The site posed a problem of mixed chemistry: a binder had to accommodate an exposed strand backbone, a glycine-rich loop and a helix, with acidic, basic and nonpolar side chains close together. The target was a citrate lyase acyl carrier protein from Sporomusaceae, possibly a single domain of it, and the binder was a nanobody. All structures and outcomes here were computed, and none was measured.

Target: MVLQTTAQAGTLESSDVMITVSPLPAGSGVEMELTSVVMKQYGEQIRSLMLEMLQEAQLTDVKLLVNDRGALECTLRARLTTALRRSCDEA

Starting nanobody: DVQLQESGGGLVQAGGSLRLSCAASGSVSSFDNMGWWRQAPGKEREFVARIDKSGSTYLADSVKGRFTISIDSAENTLALQMNRLKPEDTAVYYCFANRYTTYWGQGTQVTVSS

Numbering is sequential along each chain, not by an antibody scheme. Residues belong to the binder unless assigned to the target. Each step was compared with the parent, the best design up to that point.

Step 1 made N98V+Y100N in CDR3. N98 had hydrogen-bonded to the backbone of target M32. Y100 had paired backbones with target L34, lain against target M39, E44 and R47, and hydrogen-bonded to that glutamate. Predicted affinity fell sharply. No reliable pose emerged, perhaps because valine has no hydrogen-bonding side chain and asparagine cannot cover the surface of an aromatic ring.

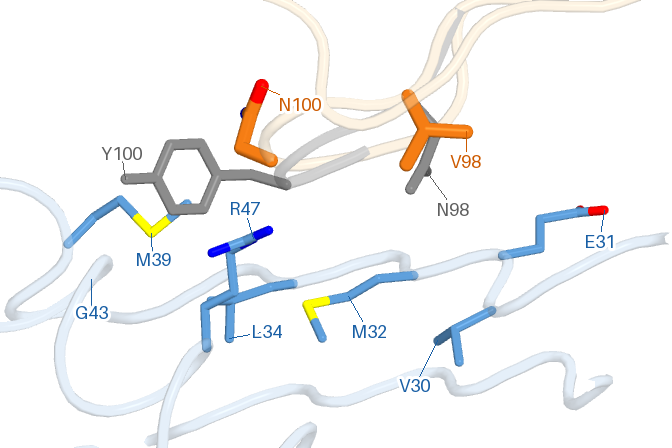
N98V+Y100N overlaid on the parent's pose near target M32, L34 and R47, with old side chains gray, new ones orange and target residues blue. Dashes in these pictures mark polar contacts in a single prediction; only those that persist from model to model count as bonds in the text.

Step 2, D32E+R99D, altered two salt bridges, from D32 in CDR1 to target R47 and from R99 in CDR3 to target E44. The calculation strongly disfavored it and left the placement uncertain. Aspartate may have repelled target E44, or the longer glutamate may have fitted poorly.

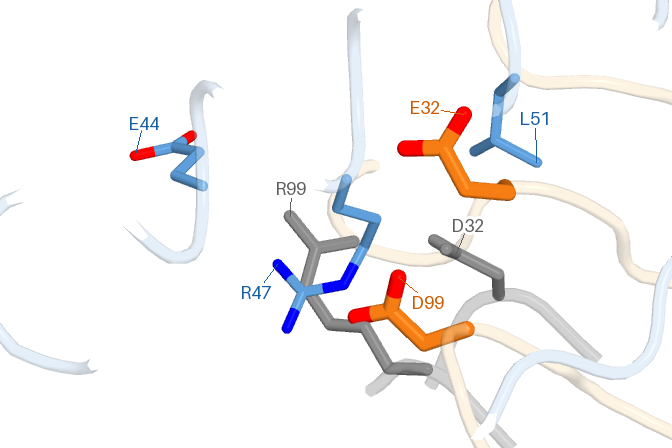
D32E+R99D beside target E44, R47 and L51.

In step 3, Y100G+T101R replaced the tyrosine lying on the target helix and a threonine hydrogen-bonded to target E33. The variant was far inferior by the score. It had no dependable pose; glycine plausibly both removed the ring's packing and loosened the backbone that paired with the strand.

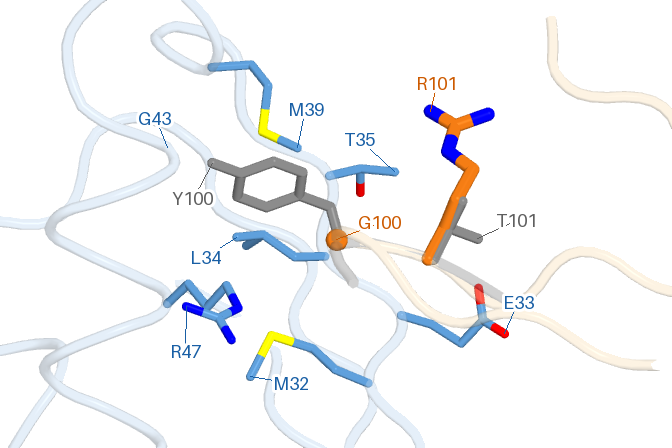
Y100G+T101R overlaid on the parent's pose near target E33, L34 and R47.

Step 4 introduced D32I+T102R. D32 had bridged to target R47, while T102 in CDR3 had hydrogen-bonded to target E33 through both backbone and side chain. Predicted affinity rose, and this design became the parent.

I32 nestled against target V30, R47 and L51. R102 kept the backbone bond to target E33, formed a salt bridge with target E31 and bonded to the backbone of target V30. Elsewhere, the backbone of S30 bonded to target R47 and N33 to the backbone of target V30, while R99 lost its salt bridge. A nonpolar patch covered by isoleucine and an acidic strand met by arginine offered likely explanations, though neither substitution was tested alone.

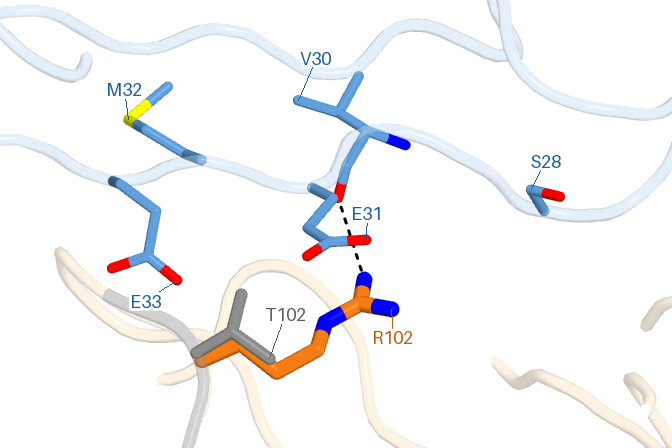
T102R beside target V30, E31 and E33.

Step 5 combined I32V+R50Y. I32 had covered the patch at target V30 and L51. R50, in CDR2, had bonded to the backbone of target G27, rested on target S28 and G29, and formed a salt bridge with target D61. The pair was heavily disfavored by the calculation. No convincing complex resulted, possibly because valine filled less space and tyrosine supplied no positive charge.

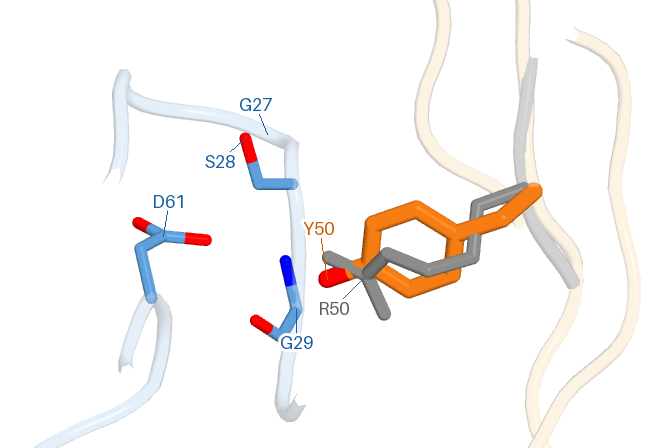
R50Y overlaid on the parent's pose near target G27, S28, G29 and D61.

Y58E+R102N followed in step 6. Y58 in CDR2 had only grazed target G27, whereas R102 had engaged target V30, E31 and E33. Predicted affinity dropped steeply, leaving no trustworthy pose. Asparagine lacked arginine's reach and charge, and the added acid may also have been unwelcome on this acidic target.

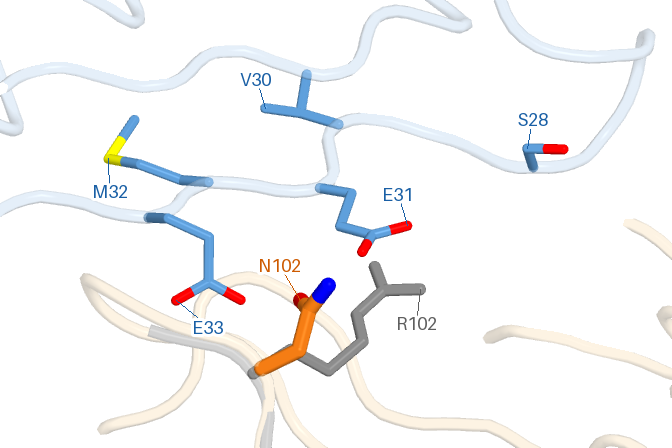
R102N overlaid on the parent's pose near target V30, E31 and E33.

Step 7, S30Y+N98R, changed the CDR1 serine whose backbone bonded to target R47 and the asparagine that bonded to the backbone of target M32. By the score it was much inferior. Its position was unresolved; either larger side chain might have crowded a close backbone contact.

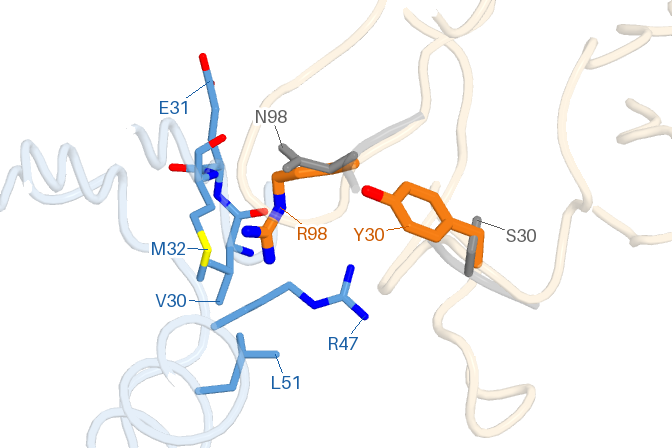
S30Y+N98R overlaid on the parent's pose near target M32 and R47.

Step 8 made N33G+Y100F. N33 in CDR1 had bonded to the backbone of target V30, and Y100 had spanned target L34, M39, G43, E44 and R47. Predicted affinity fell far below the parent's, with no credible pose. Phenylalanine preserved the ring, so losing the asparagine's hydrogen bond was a plausible cause, though the missing hydroxyl could not be excluded.

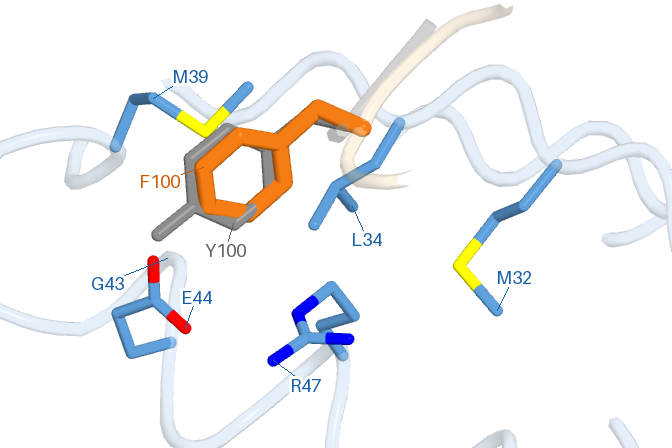
Y100F beside target L34, M39, E44 and R47.

Step 9 brought R99E+T101R. In this parent R99 had bonded to target R47 through its backbone, and T101 had rested against target E33. The calculation favored the variant, which became the new parent.

E99 retained the backbone bond. R101 paired backbones with target M32 and lay against target E33. R102 gained a bond to the backbone of target S28 but lost its salt bridge with target E31. The charges now plausibly suited their surroundings, negative near the target's arginine and positive near its glutamate, although neither new residue formed a salt bridge. T101R had also appeared in step 3, so it was no guarantee of improvement.

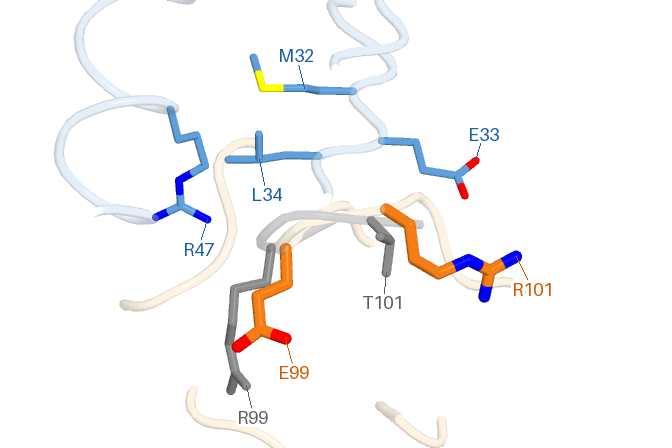
R99E+T101R beside target M32, E33 and R47.

In step 10, I32D+Y100F replaced the isoleucine on target V30, R47 and L51 and the tyrosine on target L34 and the helix. The design was markedly inferior by the score. D32 restored the salt bridge with target R47 and touched target L51, but no longer reached target V30. F100 kept the tyrosine's contacts, while E99 lost its bond to target R47. This suggested that an ion pair was a poor exchange for nonpolar packing at position 32, although both substitutions could have contributed.

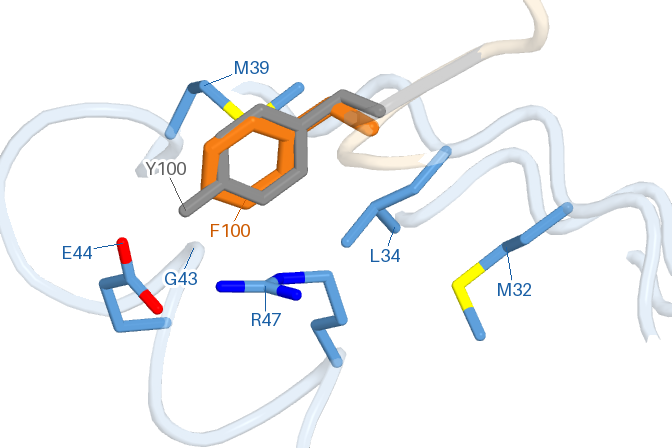
Y100F beside target L34, G43, E44 and R47.

Step 11, E99D+Y100E, changed the neighbors whose backbones bonded to target R47 and L34, respectively. Predicted affinity declined greatly, and no pose could be trusted. Glutamate at 100 would have put an acid near target E44 in place of the ring; the effect of shortening residue 99 could not be separated.

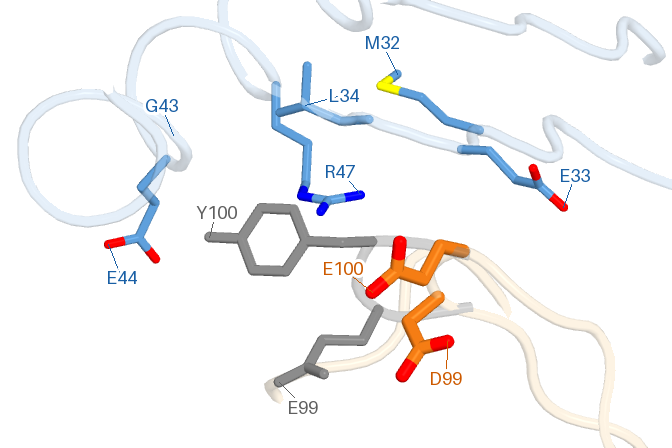
E99D+Y100E beside target L34, E44 and R47.

Step 12 paired I32D+R101K. I32 had contacted target V30, R47 and L51, and R101 target M32 and E33. The calculation strongly disfavored the result and gave no secure placement. Lysine conserved the charge, making aspartate on the nonpolar patch the likelier, though unproven, cause.

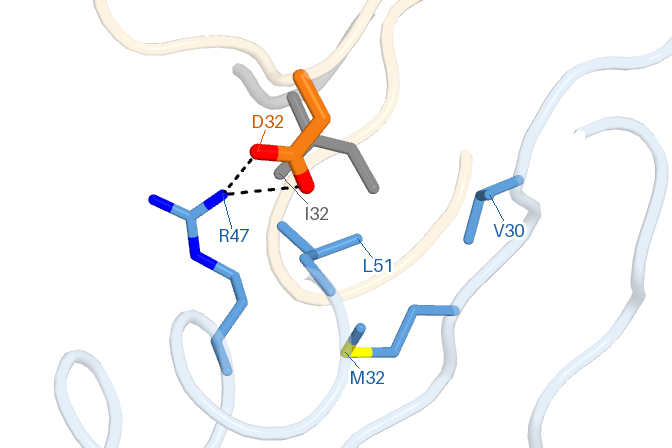
I32D beside target V30, R47 and L51.

For step 13 the substitutions were F96I+Y100H. F96 had made no lasting target contact, while Y100 had lain across target L34 and the helix. Predicted affinity was much lower, with the pose undetermined. Histidine's smaller, more polar ring may have packed poorly, or isoleucine may have disturbed the base of CDR3.

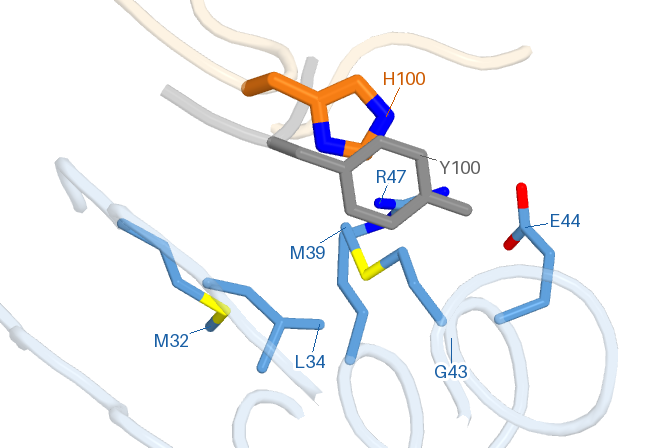
Y100H beside target L34, G43, E44 and R47.

Step 14 made Y100F+R101I, at residues that had paired backbones with target L34 and M32, respectively. The variant proved far inferior by the score. F100 paired with target E33 instead and lost touch with target G43 and E44. I101 still lay against target E33, but both it and N98 lost their bonds to target M32. The strand pairing appeared to have slipped, perhaps because a branched, uncharged residue suited this stretch less well.

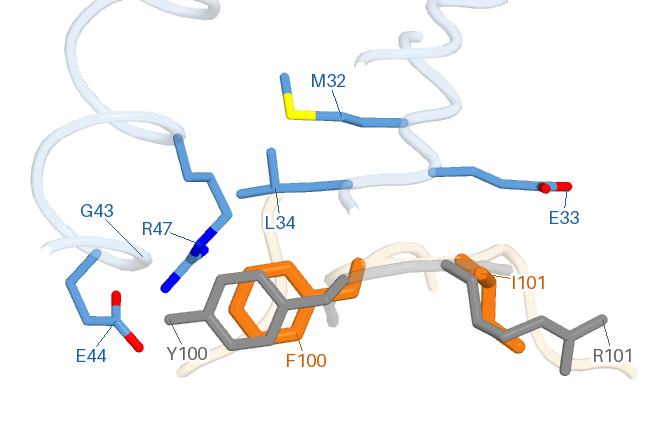
Y100F+R101I beside target M32, E33, L34 and R47.

Step 15, I32V+R50I, altered the contact with target V30 and L51 and the arginine linking the target's loop to target D61. It was sharply disfavored by the calculation. No firm pose was found. Isoleucine at 50 could supply neither the hydrogen bond nor the salt bridge, though valine may have shared responsibility.

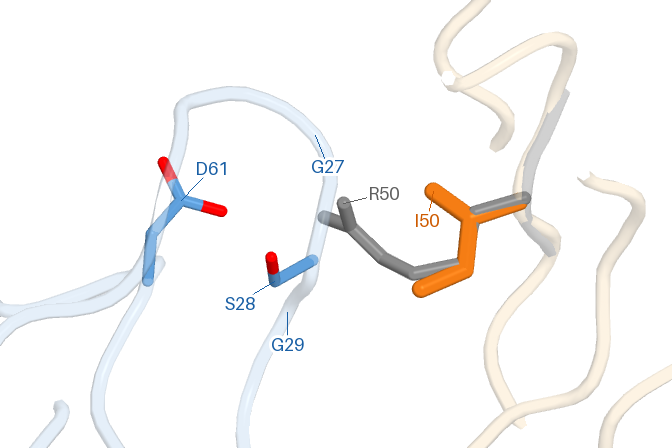
R50I overlaid on the parent's pose near target G27, S28, G29 and D61.

Step 16 made S30W+R50S. The backbone of S30 had bonded to target R47, and R50 had engaged target G27 through G29 and D61. Predicted affinity fell substantially, without a reliable pose. Serine presumably lacked the reach and charge needed at 50, and tryptophan may have crowded the helix.

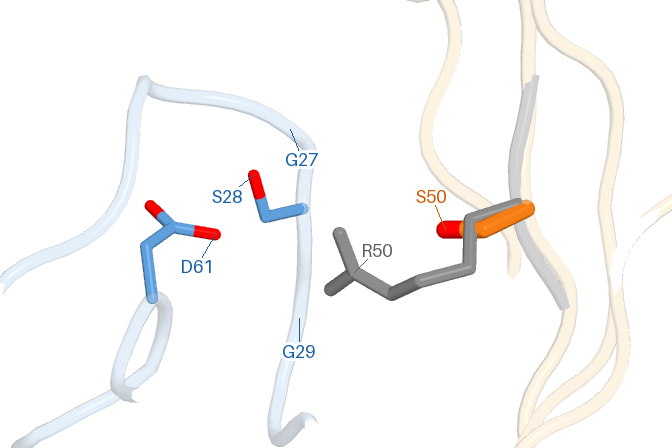
S30W+R50S is represented by R50S, overlaid on the parent's pose near target G27, S28, G29 and D61.

The best design was that of step 9, carrying D32I+R99E+T101R+T102R. It was far superior to the start by the score, and its interface was predicted with confidence.

Final nanobody: DVQLQESGGGLVQAGGSLRLSCAASGSVSSFINMGWWRQAPGKEREFVARIDKSGSTYLADSVKGRFTISIDSAENTLALQMNRLKPEDTAVYYCFANEYRRYWGQGTQVTVSS

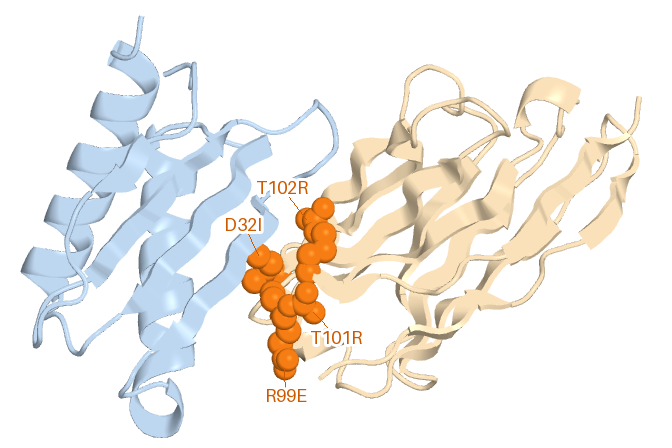
The final complex, with the target pale blue, the binder pale orange and side chains differing from the start as orange spheres.

The predictions favored a binder that paired CDR3 backbone with the target strand at M32 and L34, and laid a tyrosine at 100 across target L34, G43, E44 and R47. They favored isoleucine at 32 on target V30, R47 and L51, and asparagines at 33 and 98 to bond with exposed backbone. The preferred charges were glutamate at 99 near target R47, arginines at 101 and 102 along target E33 and E31, and arginine at 50 between the target's loop and target D61.

Changes to avoid, by the same calculations, included replacing Y100 or R50, shrinking I32 or returning it to an acid, and adding bulk at 30 or 98. Since every step changed two residues together, these preferences were inferences from combinations, and no single substitution's contribution was established.